The target is a bacterial DUF3303 domain-containing protein.

Target sequence: MRFITTFKKTKECSFGSWLKLVDDLKPHMQKNGLKLIVATETEDGTRIYDIAEAETMEGITAFMSDPEVIRMRQEAGVDTDSQEVVSAVSEYHIFQN

Starting antibody Fv, numbered sequentially along each chain: VH: QVQLQQSGPRLVRPSQTLSLTCAISGDSLYVFPISRSWIRQSPSRGLEWLGRTAYKRGQKNDYAVSVKSRITVNPDTSRNQFTLQLNSVTPEDTALYYCARLFNFLKDRISYFDYWGQGTLVTVSS VL: QSALTQPASVSGSPGQSITISCTGTSSDIGRYNAVSWYQQHPDKAPKVLLYEVSQRFSGVSSRFSGSKSGNTASLTISGLQAEDQADYHCSSLASGNTWVFGGGTKLTVL

Modelled complex:
Amino acid sequence: MRFITTFKKTKECSFGSWLKLVDDLKPHMQKNGLKLIVATETEDGTRIYDIAEAETMEGITAFMSDPEVIRMRQEAGVDTDSQEVVSAVSEYHIFQN
Amino acid sequence: QVQLQQSGPRLVRPSQTLSLTCAISGDSLYVFPISRSWIRQSPSRGLEWLGRTAYKRGQKNDYAVSVKSRITVNPDTSRNQFTLQLNSVTPEDTALYYCARLFNFLKDRISYFDYWGQGTLVTVSS
Amino acid sequence: QSALTQPASVSGSPGQSITISCTGTSSDIGRYNAVSWYQQHPDKAPKVLLYEVSQRFSGVSSRFSGSKSGNTASLTISGLQAEDQADYHCSSLASGNTWVFGGGTKLTVL
């Protein structure tokens, strides 16, 4: 299952800092059958859009509700209450230019 | 592990307020896309959804039309719990009351109650 | 009166297939693809079987399948087993950010 998701973050949480958070979250994502495919930040630095992939809905539930995951995201400057699913998607392509 | 533990009185007099508490462990009260619901069950009506909190602090709760004038669901983040208040009860409010976790991930498509409390049988009688 | 209509009871023999209907309106089942099904054994809380009409929850047997046509959703249980004897409830998102349930169906395995 693939989804376009989005959430807010503080401007003080740079894209690079957010990428470090993603690295720190990898064990939690792997445990729950989740991975990120691509991510981008809005020009004002306040929002991330990503394409995420999940093996099961139960894995999404477990990851999103894990108190340690919530704590790690919030400490990095993510507004966890702003989390949204924009759309379910079927295919993606990454251009090598 | 997520667990929902219910507490509250089992006997309530007509015209009084029914109050129940649901304590949450292994889960945060406010987290996308989870909301907190109360559902009751009676032999005559089966399962009946009563209301839910939103997943964000400050968002409006949603209530079933049948109880909307009498119901309040109150979150308490300091204790990681939420309560049901149902005012002006009658014997028709006698039921087995459940708290439940509602997972609502995609608007209009993915919605289900995946964790339930143990249930509290509440009798409304003189 | 429940908002969704289910038969009060249904029965089948071990190995047979049965279908439980759940009829709503254009404000719930007819409007959204947010139908879920629950199994409830005596003295226990309901457990989710299906969501999004036909998607099985993790660990749910492929003997359970779901479908929808118009305002009616259906749960089909194939290869009936004794442990399938339980109450079955349907649920749907309804207009106004509300949820509705069926009245429940008692399945007896004979």
């Amino acid at each position: 299952m693939r989804f376009i998701t989005t959430f807010k973050k503080t401007k003080e949480c740079s894209f690079g800092s957010w990428l470090k958070l993603v690295d720190d979250l990898k064990p939690h994502m792997q445990k729950n059958g989740l991975k990120l495919i691509v991510a981008t930040e809005t020009e004002d630095g306040t929002r991330i859009y990503d394409i995420a992939e999940a093996e099961t809905m139960e894995g999404i539930t477990a990851f999103m509700s894990d108190p340690e995951v919530i704590r790690m995201r919030q400490e990095a400057g993510v507004d966890t209450d702003s989390q949204e699913v924009v759309s379910a998607v079927s295919e993606y392509h990454i251009f090598q230019n | 592990q997520v667990q929902l533990q219910q507490s509250g009185p089992r006997l309530v007099r007509p015209s009084q307020t029914l109050s129940l508490t649901c304590a949450i462990s292994g889960d945060s009260l406010y987290v996308f896309p989870i909301s907190r619901s109360w559902i009751r069950q009676s032999p005559s009506r089966g399962l009946e959804w009563l209301g839910r909190t939103a997943y964000k602090r400050g968002q409006k709760n949603d209530y079933a039309v049948s109880v909307k004038s009498r119901i309040t669901v109150n979150p308490d983040t300091s204790r990681n719990q939420f309560t049901l208040q149902l005012n002006s009860v009658t014997p028709e409010d006698t039921a087995l009351y459940y708290c439940a976790r509602l997972f609502n991930f995609l608007k209009d498509r993915i919605s289900y109650f995946d964790y339930w409390g143990q249930g509290t049988l509440v009798t409304v009688s003189s | 009166q429940s908002a969704l209509t289910q038969p009060a009871s249904v029965s089948g023999s071990p190995g047979q297939s049965i279908t439980i209907s759940c009829t709503g309106t254009s404000s719930d089942i007819g409007r959204y693809n947010a139908v879920s099904w629950y199994q409830q054994h005596p003295d226990k809380a309901p457990k989710v079987l299906l969501y999004e009409v036909s998607q099985r929850f993790s660990g749910v047997s492929s003997r359970f399948s779901g479908s929808k046509s118009g305002n009616t959703a259906s749960l089909t249980i194939s290869g009936l087993q004794a442990e399938d004897q339980a109450d079955y409830h349907c649920s749907s998102l309804a207009s106004g950010n509300t949820w509705v349930f069926g009245g429940g169906t008692k399945l007896t395995v004979l």

Nothing here was measured in a lab: every structure and every effect on binding is a computer prediction.

## Candidate 1: two CDR-H3 aromatics

How do heavy-chain F to R at position 103 and Y to W at position 112 affect the predicted favourability of binding?

Result: It goes down. Both original rings rest against target M57, and heavy-chain F103 also meets target T61. The mutant cannot be placed reliably. A charge or a bulkier ring may suit that methionine poorly, but the two effects cannot be separated.

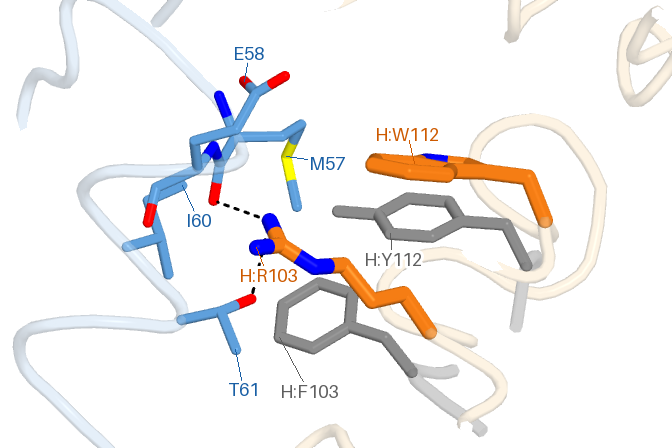
Heavy-chain F to R at 103 and Y to W at 112, with old side chains gray, new ones orange, and target M57, E58, I60 and T61 blue. Throughout, dashed lines are the polar contacts of just the one model drawn; the description keeps to bonds found in a majority of the models.

## Candidate 2: tryptophan and glutamate

Which word describes the predicted binding effect of heavy-chain F to W at position 32 with light-chain F to E at position 57?

Result: Negligible. Heavy-chain W32 keeps the contacts with target Q83, E84 and V85, adds M64 and hydrogen-bonds to the Q83 backbone. Light-chain E57 puts a negative charge beside target E58, where a ring used to lie. A benefit and a repulsion may cancel, and neither mutation is kept.

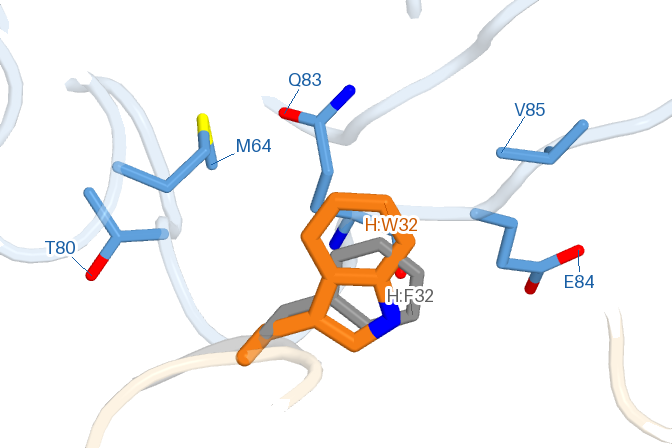
Heavy-chain F to W at 32, with target M64, Q83, E84 and V85.

## Candidate 3: glutamine and lysine

Is a gain, a loss or no change predicted from heavy-chain F to Q at position 32 with light-chain F to K at position 57?

Result: Essentially no change. Heavy-chain Q32 gives up the ring's packing and only grazes target M64, D81 and Q83. Light-chain K57 stays against target E58 and adds a salt bridge, which may compensate. The starting sequence remains the working design.

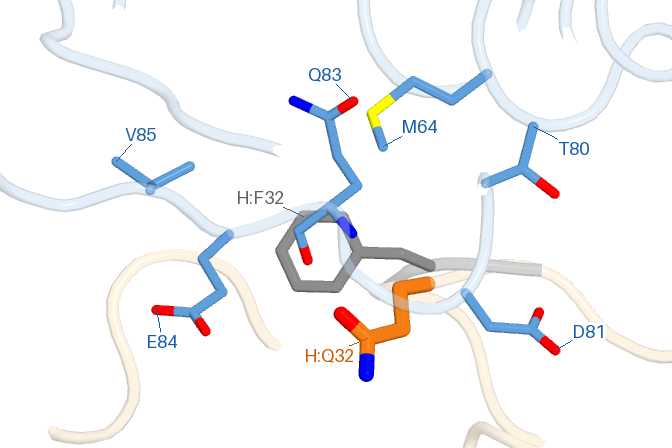
Heavy-chain F to Q at 32, with target M64, D81, Q83 and V85.

## Candidate 4: an amide in CDR-H3

What does heavy-chain L to N at position 106 do to predicted binding strength?

Result: It falls. The leucine sits against target F3 and V85, and the mutant has no dependable bound structure. Asparagine is similar in size but polar, so it probably fits this greasy strand surface badly.

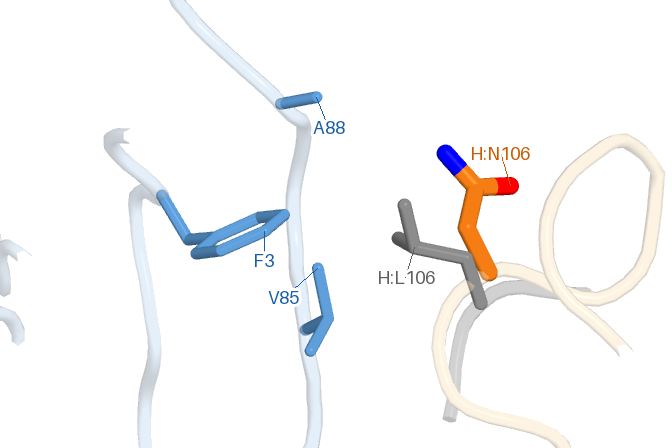
Heavy-chain L to N at 106, with target F3, V85 and A88.

## Candidate 5: loop and framework

What is predicted for binding after heavy-chain R to I at position 109 and light-chain Y to F at position 51?

Result: Decline. Heavy-chain R109 only brushes target A88, while light-chain Y51, a framework residue, leans on target M57. The pair removes a charge and a hydroxyl, but with the mutant's placement uncertain, the contacts do not show which matters.

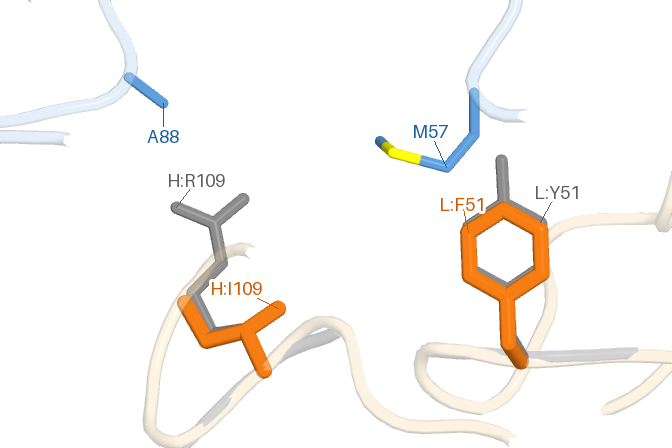
Light-chain Y to F at 51 and heavy-chain R to I at 109, laid onto the working design's pose beside target M57 and A88.

## Candidate 6: tyrosine and methionine

Does predicted binding gain, lose or hold with heavy-chain F to Y at position 32 and light-chain Y to M at position 51?

Result: It loses. One mutation adds a hydroxyl to the ring facing target Q83, E84 and V85, and the other removes a ring from beside target M57. No trustworthy arrangement emerges. Both candidates that replace light-chain Y51 decline, hinting that it matters, though neither isolates it.

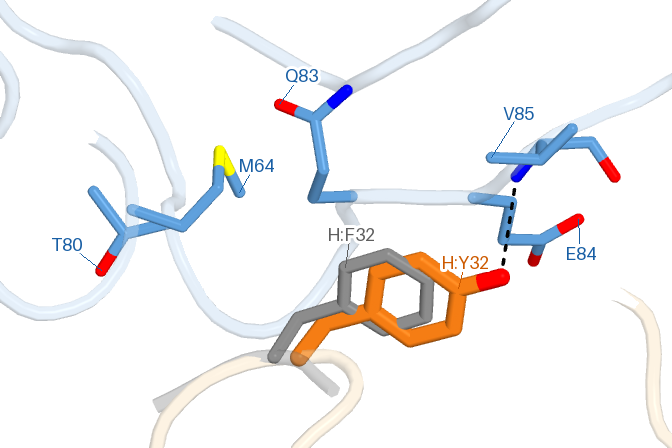
Heavy-chain F to Y at 32, with target M64, Q83, E84 and V85.

## Candidate 7: aspartate and leucine

How does computed affinity respond to heavy-chain F to D at position 32 and Y to L at position 112?

Result: It drops. The rings that met target V85 and M57 are both gone, and the binding geometry becomes uncertain. Lost packing could be responsible, as could repulsion between the new aspartate and target E84.

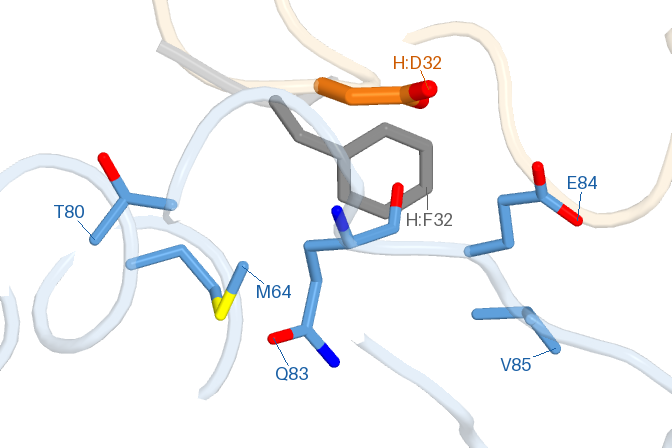
Heavy-chain F to D at 32, with target M64, Q83, E84 and V85.

## Candidate 8: a ring for a charge

What verdict sums up predicted binding after heavy-chain R to W at position 109?

Result: Weaker. The arginine's faint contact with target A88 does not explain this, and the mutant gives no reliable complex to inspect. Because this mutation stands alone, it shows that a lightly touching position can still influence the prediction.

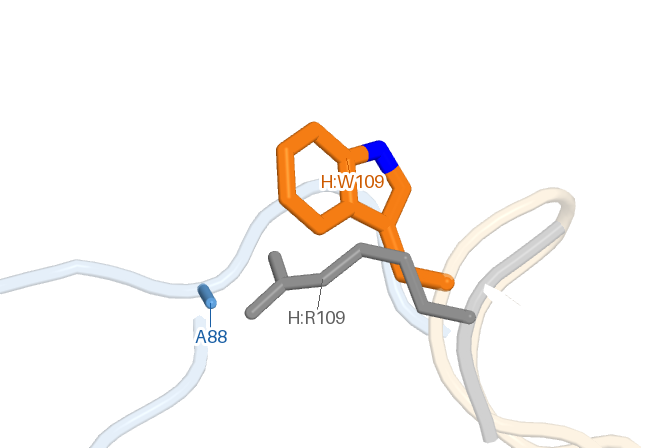
Heavy-chain R to W at 109, with target A88.

## Candidate 9: a longer polar side chain

Should we expect a gain, a loss or no change from heavy-chain S to Q at position 28?

Result: No real change is predicted. Serine skims target S65 and I70, whereas glutamine reaches far enough to settle against I70. That contact alone seems to be worth little, and the mutation is dropped.

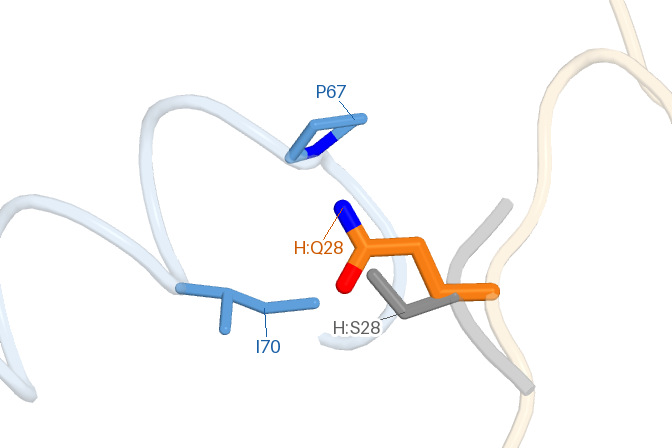
Heavy-chain S to Q at 28, with target P67 and I70.

## Candidate 10: a hydroxyl for a methyl

How is the predicted favourability of binding affected by heavy-chain V to T at position 31?

Result: It stays about the same. Valine contacts target S65 and I70. Threonine keeps S65, loses I70 and hydrogen-bonds to the target M64 backbone, while heavy-chain Y55 gains a hydrogen bond to the target Q83 backbone. Such bonds may only repay the cost of shedding water. The working design is unchanged.

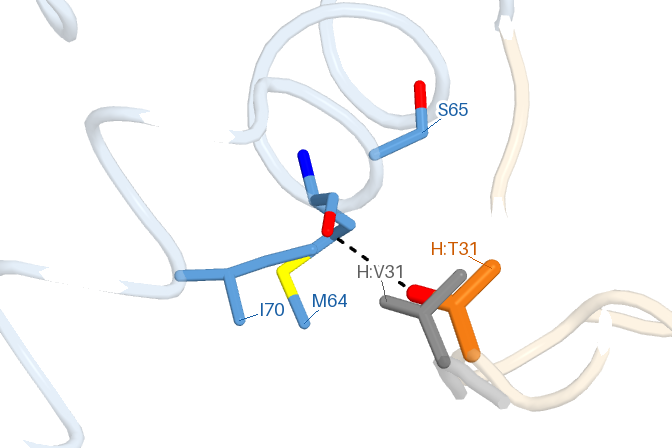
Heavy-chain V to T at 31, with target M64, S65 and I70.

## Candidate 11: CDR-H1 and CDR-H2

In brief, what is the predicted binding consequence of heavy-chain S to Y at position 28 and Y to R at position 55?

Result: Large improvement. Heavy-chain Y28 lies against target P67 and I70, a helical surface that serine hardly reached. Heavy-chain Y55 grazed target D81 and Q83, and R55 holds no steady contact here. Elsewhere, heavy-chain L106 picks up target A88 and heavy-chain I110 picks up target M1, while heavy-chain V31 and F105 lose target I70 and M57, respectively.

A broad ring covering proline and isoleucine is a plausible cause, since glutamine settled only on I70 and changed little. Still, neither mutation is tested alone. Both enter the working design.

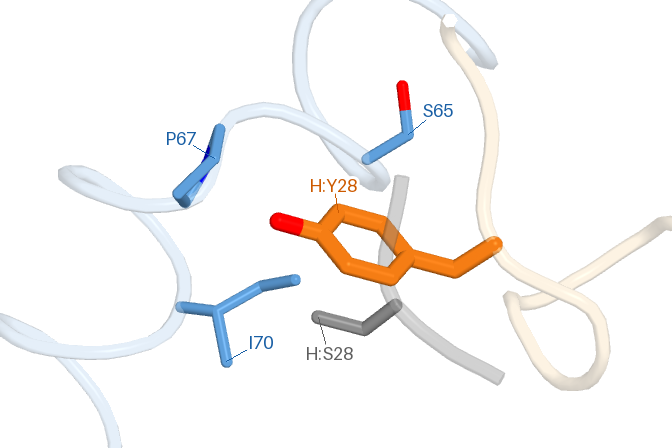
Heavy-chain S to Y at 28, with target S65, P67 and I70.

## Candidate 12: histidine and methionine

Gain, loss or no change in predicted binding from heavy-chain P to H at position 33 and F to M at position 103?

Result: Loss. Heavy-chain H33 trades proline's light touch on target I60 for packing against M64, but heavy-chain M103 only skims target M57 and T61, which the ring covered. Heavy-chain F105 and L106 gain target M57 and F3, respectively, and heavy-chain I110 loses target M1. The new contacts may not make up for the ring or for proline's rigidity.

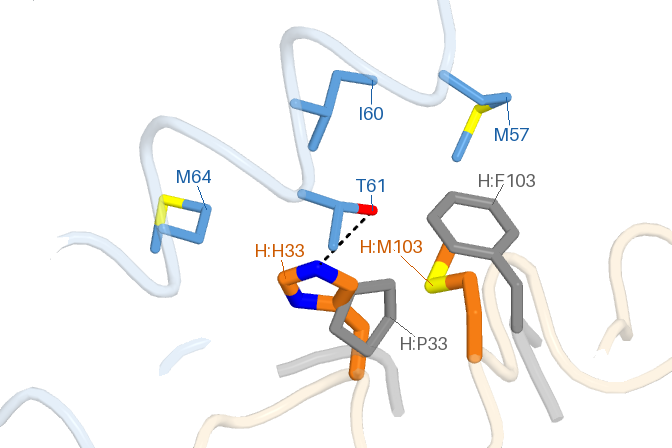
Heavy-chain F to M at 103 and P to H at 33, with target M57, I60, T61 and M64.

## Candidate 13: two phenylalanines

What happens to modelled affinity with heavy-chain F to A at position 32 and F to M at position 103?

Result: It falls sharply. In the working design, heavy-chain F32 spans target M64, Q83, E84 and V85, and heavy-chain F103 covers target M57 and T61. The mutant cannot be positioned with confidence, probably because two hydrophobic patches lose their rings at once.

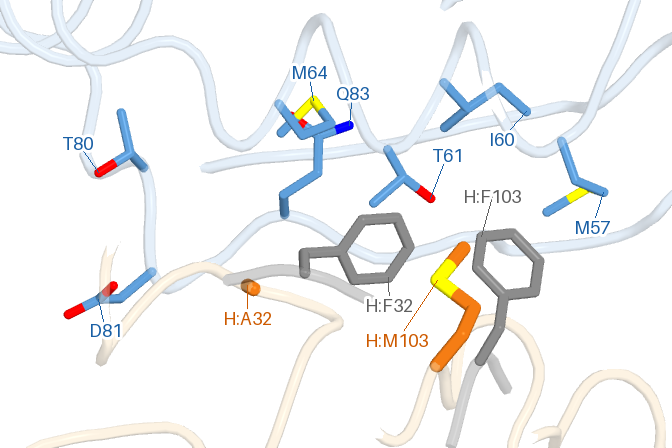
Heavy-chain F to A at 32 and F to M at 103, with target M57, T61, M64 and Q83.

## Candidate 14: threonine in CDR-H1

Which word fits the predicted binding effect of heavy-chain I to T at position 34?

Result: Improvement. Isoleucine presses against target T61, while threonine hardly reaches it. The new contacts appear nearby: heavy-chain D27 and R101 hydrogen-bond to target S65 and T61, respectively, and heavy-chain P33 settles against target I60. The smaller side chain may let its neighbours approach the helix. This mutation joins the working design.

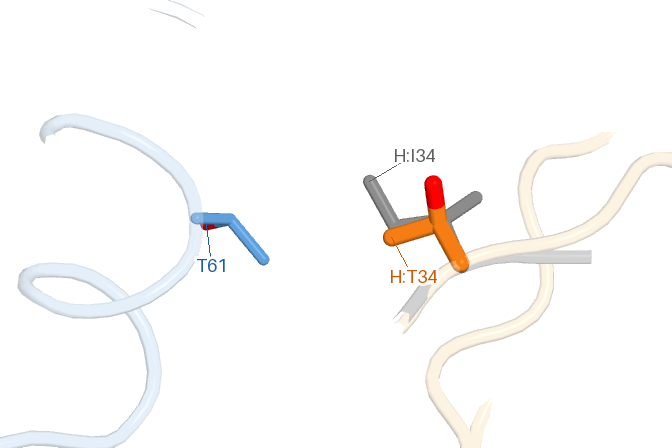
Heavy-chain I to T at 34, with target T61.

## Candidate 15: two CDR-H1 rings

Is the prediction a gain, a loss or no change for heavy-chain Y to F at position 30 and F to H at position 32?

Result: A large loss. Heavy-chain Y30 only brushes target D81, whereas heavy-chain F32 nestles among target M64, Q83, E84 and V85. The mutant's placement is unresolved. A smaller, more polar histidine may suit that site poorly, although the missing tyrosine hydroxyl could also count.

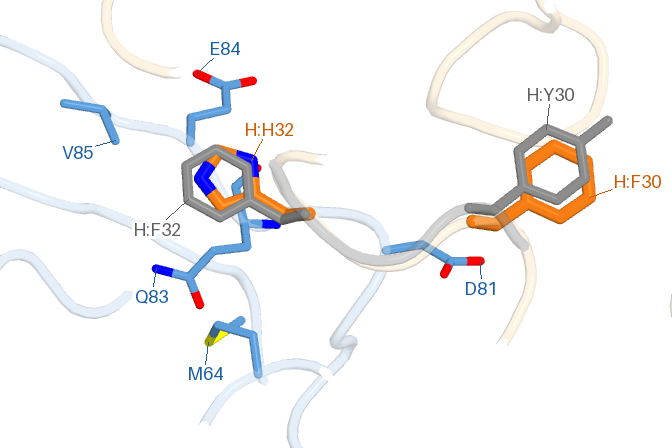
Heavy-chain F to H at 32 and Y to F at 30, with target M64, D81, Q83, E84 and V85.

## Candidate 16: a CDR-H1 glycine

How does heavy-chain G to H at position 26 affect the predicted favourability of binding?

Result: It goes down steeply. The glycine's glancing contact with target S65 cannot account for this, and no reliable complex is obtained. The loop may need glycine's backbone freedom, or lack room for histidine.

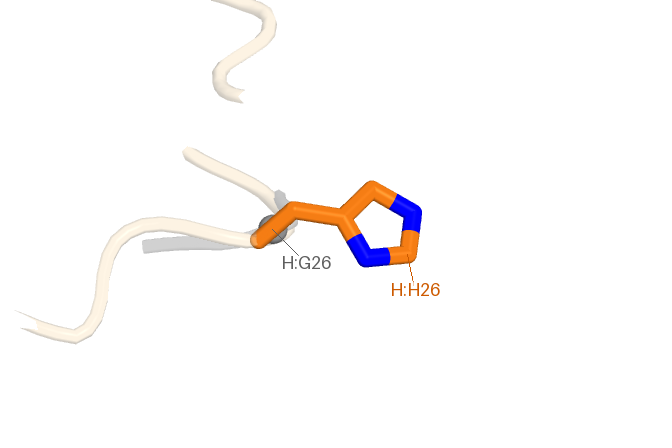
Heavy-chain G to H at 26, laid onto the working design's pose.

## What this target wants

Candidate 14 is the best design overall, carrying heavy-chain S to Y at position 28, I to T at position 34 and Y to R at position 55. Its predicted binding is far better than the starting design's, with moderate confidence in the modelled interface.

Final sequence: VH: QVQLQQSGPRLVRPSQTLSLTCAISGDYLYVFPTSRSWIRQSPSRGLEWLGRTARKRGQKNDYAVSVKSRITVNPDTSRNQFTLQLNSVTPEDTALYYCARLFNFLKDRISYFDYWGQGTLVTVSS VL: QSALTQPASVSGSPGQSITISCTGTSSDIGRYNAVSWYQQHPDKAPKVLLYEVSQRFSGVSSRFSGSKSGNTASLTISGLQAEDQADYHCSSLASGNTWVFGGGTKLTVL

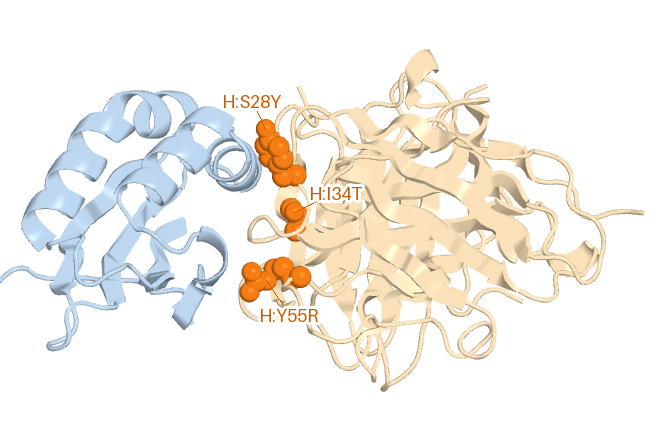
The final complex, with the target pale blue, the binder pale orange and the side chains that differ from the start as orange spheres.

The predictions favour a hydrophobic, largely aromatic core. Heavy-chain F103 and light-chain Y51 cover target M57, heavy-chain F32 bridges target M64 and the stretch from Q83 to V85, and heavy-chain F105 and L106 share the strand surface around target F3 and V85. Along the target's helices, they favour a small threonine at heavy-chain 34 and a tyrosine at heavy-chain 28, though the tyrosine shares its credit with heavy-chain R55.

Around that core, the favoured design offers polar partners. In the final model, heavy-chain R55 and K56 form salt bridges with target E84, heavy-chain R57 pairs with target D81, and heavy-chain D27 and R101 hydrogen-bond to target S65 and T61. Light-chain F57 and S58 meet target E58.

The predictions argue against asparagine at heavy-chain 106, against removing core rings in pairs, and against bulky rings in place of heavy-chain G26 or R109, however little those residues touch the target.